The target was a fibronectin type-III domain of mouse neogenin: APQNLSLEVRNSKSIVIHWQPPSSTTQNGQITGYKIRYRKASRKSDVTETLVTGTQLSQLIEGLDRGTEYNFRVAALTVNGTGPATDWLSAETFES

The starting nanobody, numbered sequentially rather than by an antibody scheme, was: EVQLVESGGGVVQPGGSLRLSCAASGFKFDSNTMYWYRQAAGIERELIASISSFGAAHYVDSVKGRFTISRDNSENTMYLQMNSLRAEDTGLYYCAKNEIITRPGGRRIIITLDVWGQGTLVTVSS

Structure prediction before any mutation:
């Protein structure tokens, strides 16, 4: 799984997510990208995915509702498929 | 009581430099991620830079290469060195810290503790 997942609330409608590459579980091949999944904590079945390149270690997630708790997780992608995802980490956007 | 006090703002011409300070008290400064936010007229406050408890820094794209965040844990103080200032950098600058809270059910979430003071005003004009 990617390491050191962290979240920074940018404003009422956006959160920046940061991570580092996995340490050991990616020996199956070169990391080709990362899959970011996020959802409202109140609607856990409604998951949004974003894919980013393997050189990216951060991503701005925009279009979020204000004053709202979101859950995030990240998985590395390789030629052999998606690696293990992080545990869900949560942050809440500002009300204003 | 947590207190965060910003200082160092002023009026500068485009291309100029300023160094902002954030004096912290009332919590374990060396255990917290610290943030700089700014608020331009008509726009909500938004994150511009962060620094972890062990000195790892992140920046939004609009300030990368021009701003440097730093911290002095022995002085409980965070700094923002602002170089190559532009008119769009004008605004009130605030510091903030992270907080981890536990919600019902034992879930921990990260928030930015919004102990907003007066801020320090930076004006970039010719």
């Amino acid at each position: 799984a990617p390491q050191n997942l962290s979240l920074e609330v940018r404003n009422s409608k956006s959160i920046v997510i940061h991570w580092q590459p996995p340490s050991s579980t990616t020996q199956n091949g070169q990391i080709t990208g990362y899959k970011i999944r996020y959802r409202k904590a109140s609607r856990k079945s409604d998951v949004t995915e974003t894919l980013v390149t393997g050189t990216q270690l951060s991503q701005l997630i925009e279009g979020l509702d204000r004053g709202t708790e979101y859950n995030f997780r990240v998985a590395a992608l390789t030629v052999n498929g998606t690696g293990p995802a992080t545990d869900w980490l949560s942050a809440e956007t500002f009300e204003s | 009581e947590v207190q965060l006090v910003e200082s160092g703002g002023g009026v500068v011409q485009p291309g100029g430099s300023l160094r902002l300070s954030c004096a912290a008290s009332g919590f374990k400064f060396d255990s917290n991620t610290m943030y700089w936010y700014r608020q331009a007229a008509g726009i909500e406050r938004e994150l511009i830079a962060s620094i972890s408890s062990f000195g790892a820094a992140h920046y939004v794209d609009s300030v990368k290469g021009r701003f440097t965040i730093s911290r002095d844990n022995s002085e409980n103080t965070m700094y923002l060195q602002m170089n190559s200032l532009r008119a769009e950098d004008t605004g009130l600058y605030y510091c903030a810290k992270n907080e981890i809270i536990t919600r019902p059910g034992g879930r921990r979430i990260i928030i930015t503790l919004d102990v907003w003071g007066q801020g320090t005003l930076v004006t970039v004009s010719s």

All structures and binding outcomes described here were predicted by a model, and none was measured in an experiment.

In the first trial, the mutation was S50T, and predicted binding weakened relative to the starting design. The binder's S50, in CDR2, had hydrogen-bonded to the target's E8. Threonine kept the hydroxyl but gave no reliable pose, which suggested little room for its extra methyl group. Serine stayed.

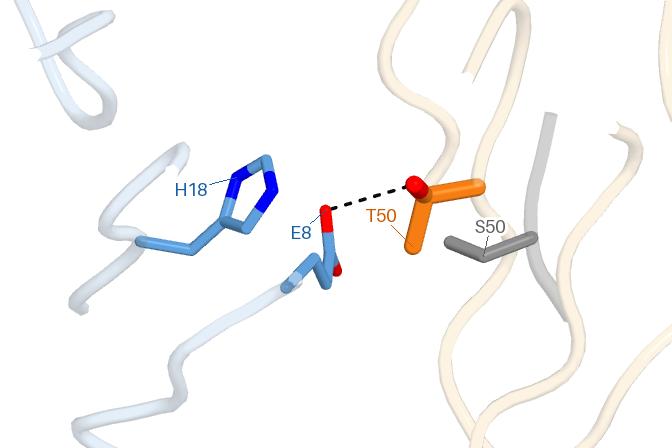
S50T beside the target's E8 and H18, with the old side chain in gray, the new one in orange and target residues in blue. Each close-up shows one of several predicted models, with close polar atoms joined by dashes; a bond that most other predictions lack is treated as absent in the text.

When Y35F/S50E/H58Y/T112S was introduced into the starting design, modelled binding declined, and the set was dropped. The original residues had touched the target's E8, H18 and F94, but the variant could not be placed with confidence. Repulsion between the new glutamate and the target's E8 was one possible cause among the four changes.

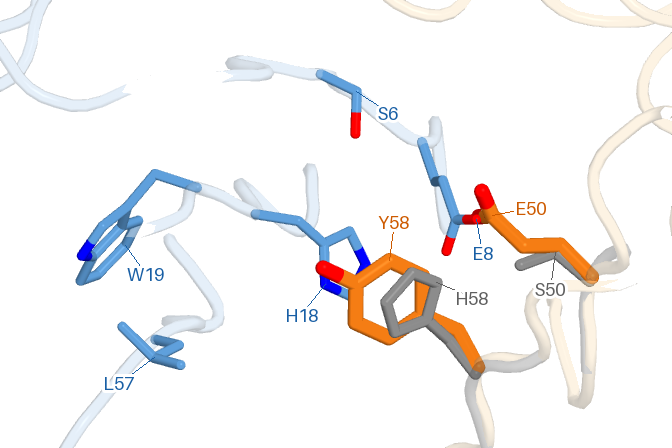
H58Y and S50E, laid onto the earlier pose, near the target's E8 and H18.

H58F/G106N/R107P/I110V was expected to raise affinity, and this variant became the best design so far. The pose shifted. In CDR2, F58 rested against the target's V16 and H18, where histidine had reached only H18. In CDR3, N106 gained a backbone hydrogen bond to the target's K44, and P107 traded arginine's salt bridge with the target's E69 for packing against N71, W88, L89 and S90. The binder's R103 switched from the target's E92 to E69, while the backbone bond to the target's S90 passed from binder position 110 to I109. The gain could not be assigned to one mutation.

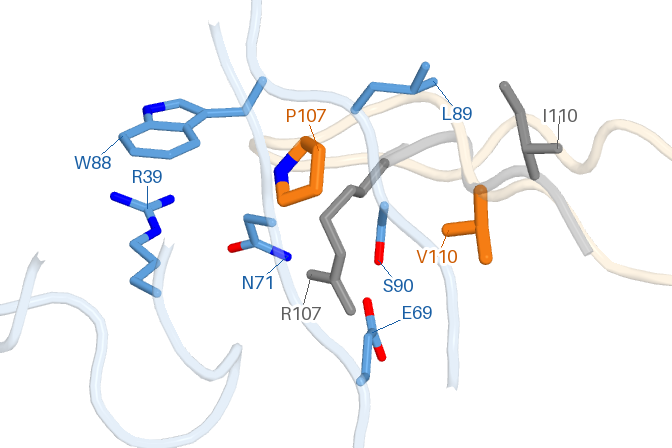
R107P and I110V near the target's E69, N71, W88, L89 and S90, with the old binder laid onto the new pose.

By the model's reckoning, the F58Y variant bound about as well as the best design so far. Tyrosine covered the target's V16 and H18 as phenylalanine had, so its hydroxyl appeared tolerable, although the binder's P107 lost some packing. Phenylalanine was retained.

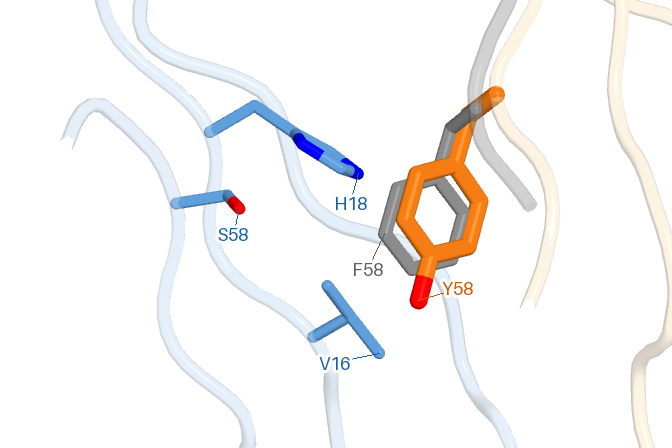
F58Y beside the target's V16, H18 and S58.

Following Y35F/S50M/F58W/I111L, predicted binding was greatly reduced, and the set was discarded. No dependable pose emerged. Methionine lacked the hydroxyl that had bonded to the target's E8, and tryptophan may have crowded its V16 and H18, but neither effect was isolated.

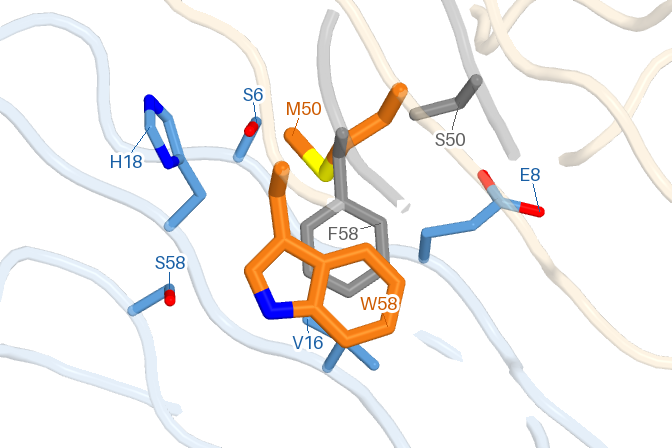
F58W and S50M near the target's E8, V16 and H18.

For R103L, the prediction was much weaker binding than in the best design so far, with no settled pose. Leucine could not replace this CDR3 arginine's salt bridge to the target's E69, which suggested that the charge pair helped anchor the loop. Arginine stayed.

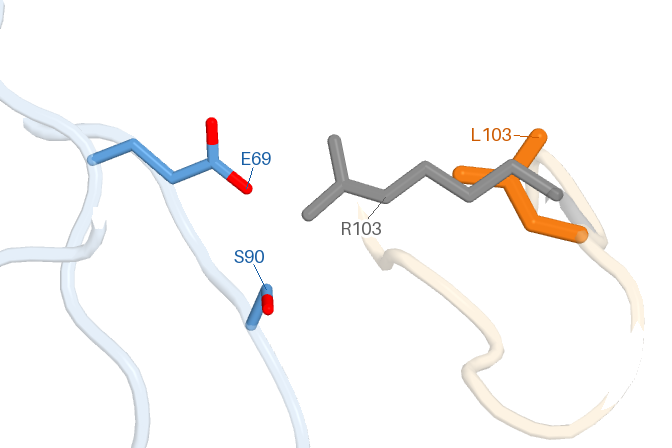
R103L near the target's E69 and S90.

When F58H was introduced, computed binding fell sharply, and the variant was rejected. Restoring the starting histidine was enough to leave the pose uncertain. The smaller, more polar ring probably covered the target's V16 and H18 less well than phenylalanine did.

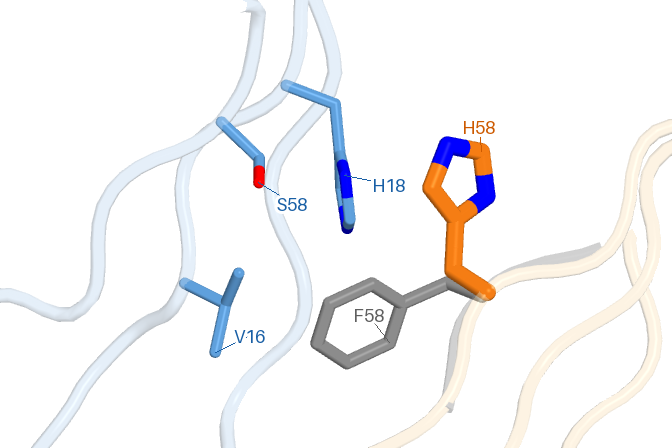
F58H, laid onto the earlier pose, beside the target's V16, H18 and S58.

I111D, in CDR3, was expected to lower affinity and was not kept. Isoleucine had lain against the target's L89 and made a backbone hydrogen bond with its S90. Aspartate held no lasting contact, the pose moved, and the binder's P107 lost much of its packing. A carboxylate was presumably a poor neighbor for a nonpolar leucine.

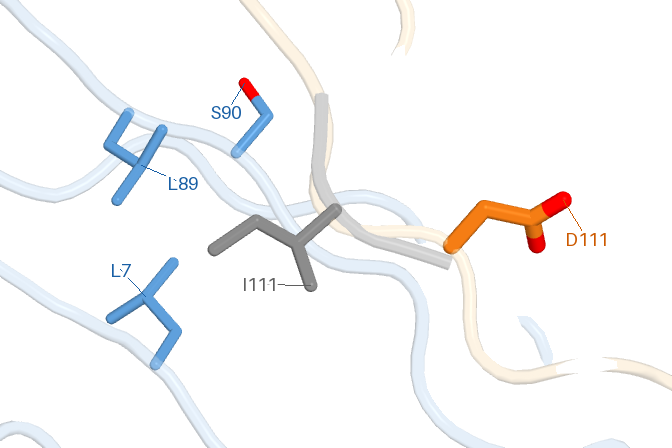
I111D near the target's L7, L89 and S90.

The model rated the S50K variant a far weaker binder than the best design so far, so serine remained. Lysine might in principle have paired with the target's E8, yet no credible pose formed. As with threonine, fit seemed to be the constraint, and an opposite charge did not compensate.

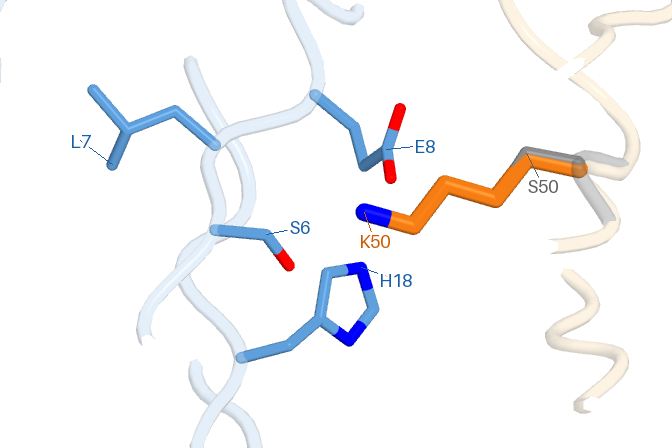
S50K, laid onto the earlier pose, near the target's E8 and H18.

After F58H/P107Y/I109L/V110T, predicted binding dropped steeply, and none of the mutations was kept. They altered residues facing both the target's V16 and H18 and its surface around L89 and S90, leaving the pose unresolved. Since F58H had been damaging alone, the CDR3 changes could not be judged.

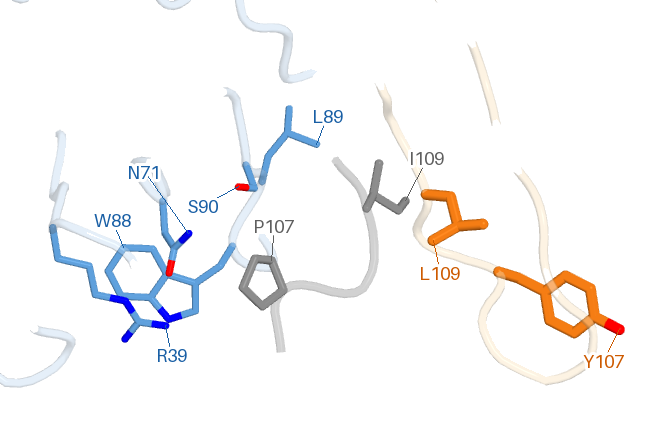
P107Y and I109L, laid onto the earlier pose, near the target's W88, L89 and S90.

With I111Y, predicted binding improved, giving a new best design so far. Tyrosine gave up isoleucine's contacts with the target's L89 and S90 and only grazed its E92. However, the binder's R108 now packed against that same L89 and bonded backbone to backbone with S90, and the binder's F58 reached the target's S58. Despite some lost contacts at the binder's E46 and P107, the loop may have settled more favorably along the target strand.

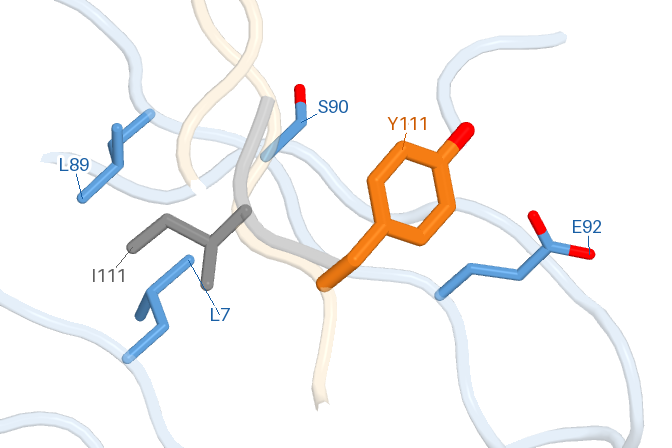
I111Y near the target's L89, S90 and E92.

When S50N/R103S/I109M/V110S was introduced into this design, modelled binding declined severely, and the set was abandoned. The variant had no trustworthy pose. It replaced the serine bonded to the target's E8, the arginine paired with its E69, and nonpolar residues along its L89 and S90, and any of these losses could have contributed.

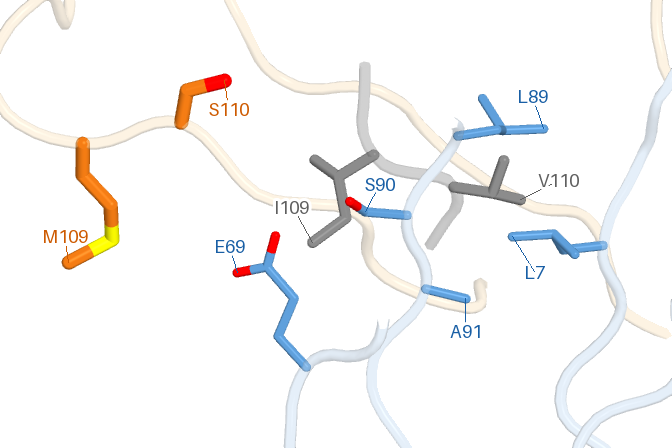
V110S and I109M, laid onto the earlier pose, near the target's E69, L89 and S90.

S50H/F54H/F58Y/P107R was expected to lower affinity greatly and was also set aside, its pose uncertain. The binder's F54 had made no steady contact, and F58Y had been tolerated earlier. The likelier causes were therefore histidine's bulk beside the target's E8 or the loss of proline against its W88 and L89.

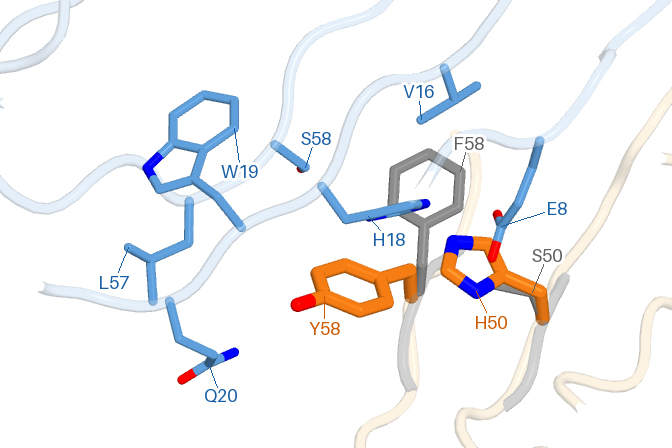
F58Y and S50H, laid onto the earlier pose, near the target's E8, V16 and H18.

By the model's estimate, the D114G variant was a stronger binder, and it became the best design so far. Neither residue at this CDR3 position made steady contact with the target, and the binder's F58 lost touch with the target's S58, so the contacts did not explain the gain. Greater backbone freedom or the removal of a negative charge may have helped.

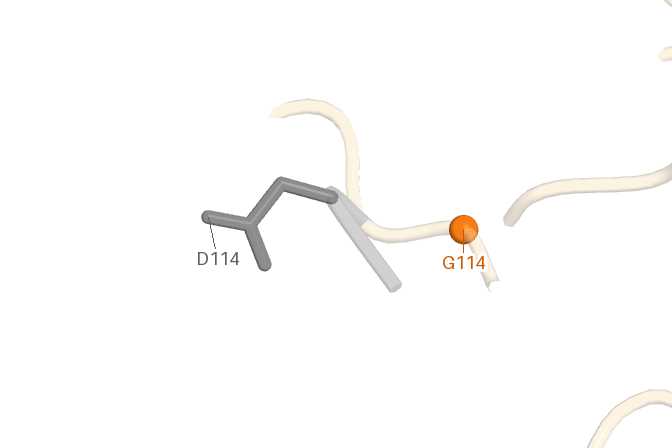
D114G, with no target residue close enough to be drawn.

Following Y111E, predicted binding was much reduced, and tyrosine stayed. Glutamate lost the light contact with the target's E92, and the binder's P107 came away from the target's L89. Both acidic residues had now fared poorly at position 111, perhaps through repulsion from the target's E92.

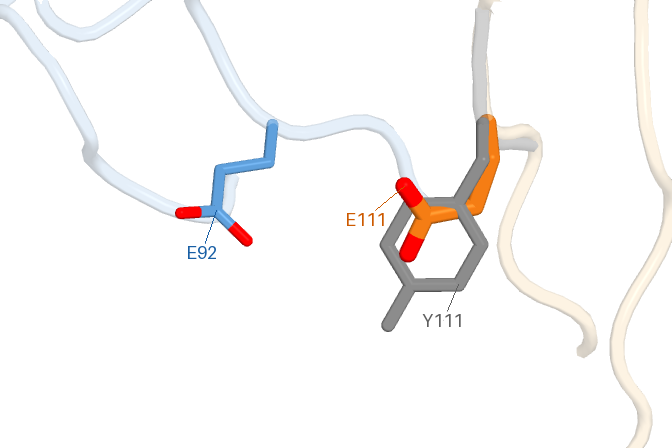
Y111E near the target's E92.

For N106D, predicted binding was essentially unchanged, and asparagine was retained. Aspartate turned a glancing contact with the target's K44 into a salt bridge. The cost of drawing both charges out of water may have offset their attraction.

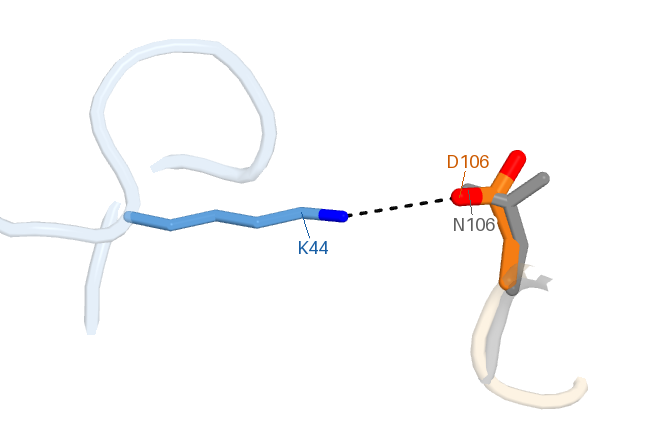
N106D beside the target's K44.

When F58K was introduced, computed binding fell far below that of the best design so far, and the mutation was dropped. No convincing pose remained. A flexible, charged chain was probably a poor substitute for a flat, nonpolar ring over the target's V16 and H18.

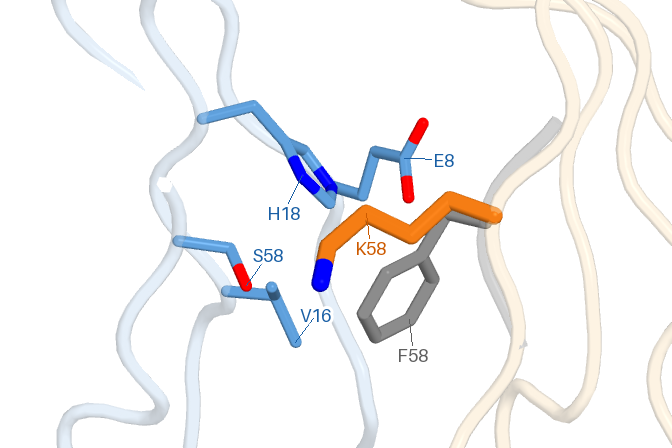
F58K, laid onto the earlier pose, near the target's V16 and H18.

F58H, now tried alongside Y111 and G114, was again expected to lower affinity greatly, and phenylalanine stayed. This time a pose was obtained, in which histidine touched the target's H18 but missed V16, and the binder's R108 and I109 also lost packing. This supported the inference that covering the target's V16 mattered.

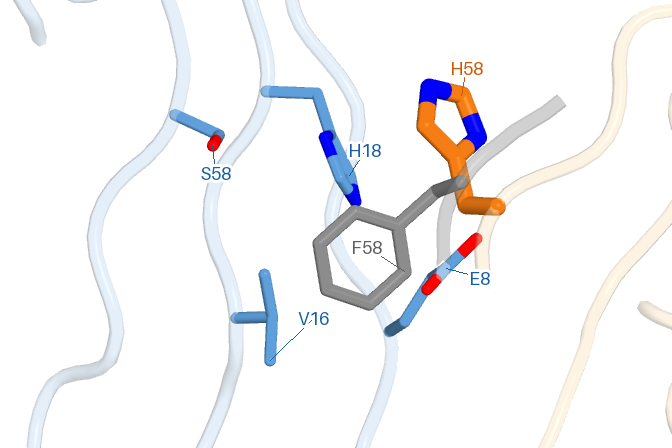
F58H beside the target's E8, V16, H18 and S58.

The best design overall carried H58F/G106N/R107P/I110V/I111Y/D114G, had a confidently modelled interface and was predicted to bind far better than the start: EVQLVESGGGVVQPGGSLRLSCAASGFKFDSNTMYWYRQAAGIERELIASISSFGAAFYVDSVKGRFTISRDNSENTMYLQMNSLRAEDTGLYYCAKNEIITRPGNPRIVYTLGVWGQGTLVTVSS

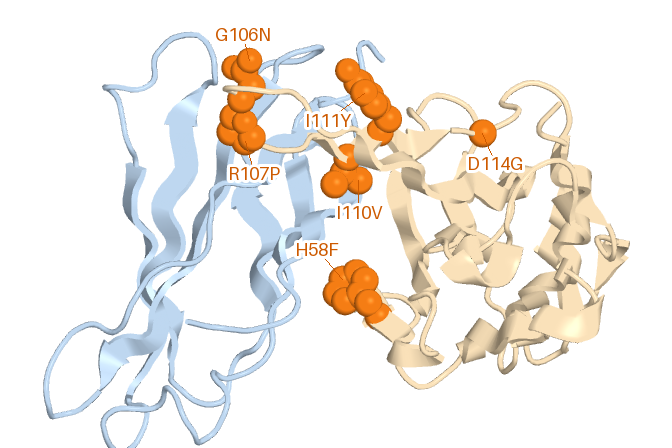
The final complex, with the target in pale blue, the binder in pale orange and side chains that differ from the start as orange spheres.

Against this target, the predictions favored a small hydrogen-bonding serine at binder position 50, facing E8; phenylalanine or tyrosine at 58, covering V16 and H18; and arginine at 103, pairing with E69. They also favored a CDR3 lying along the target's W88 to S90, with the binder's P107, I109 and V110 supplying nonpolar packing and its R108 and V110 supplying backbone hydrogen bonds. Tyrosine at 111 and glycine at 114 were preferred despite little or no direct contact. The binder's Y35 and T112 touched the target's E8 and F94, respectively, but were never changed alone, and its framework residues Y37, E44, E46 and L47, which met the target along E8 to S12, were never varied. The changes to avoid, as predicted, were larger side chains at 50, histidine or lysine at 58, loss of the positive charge at 103, and acidic residues at 111.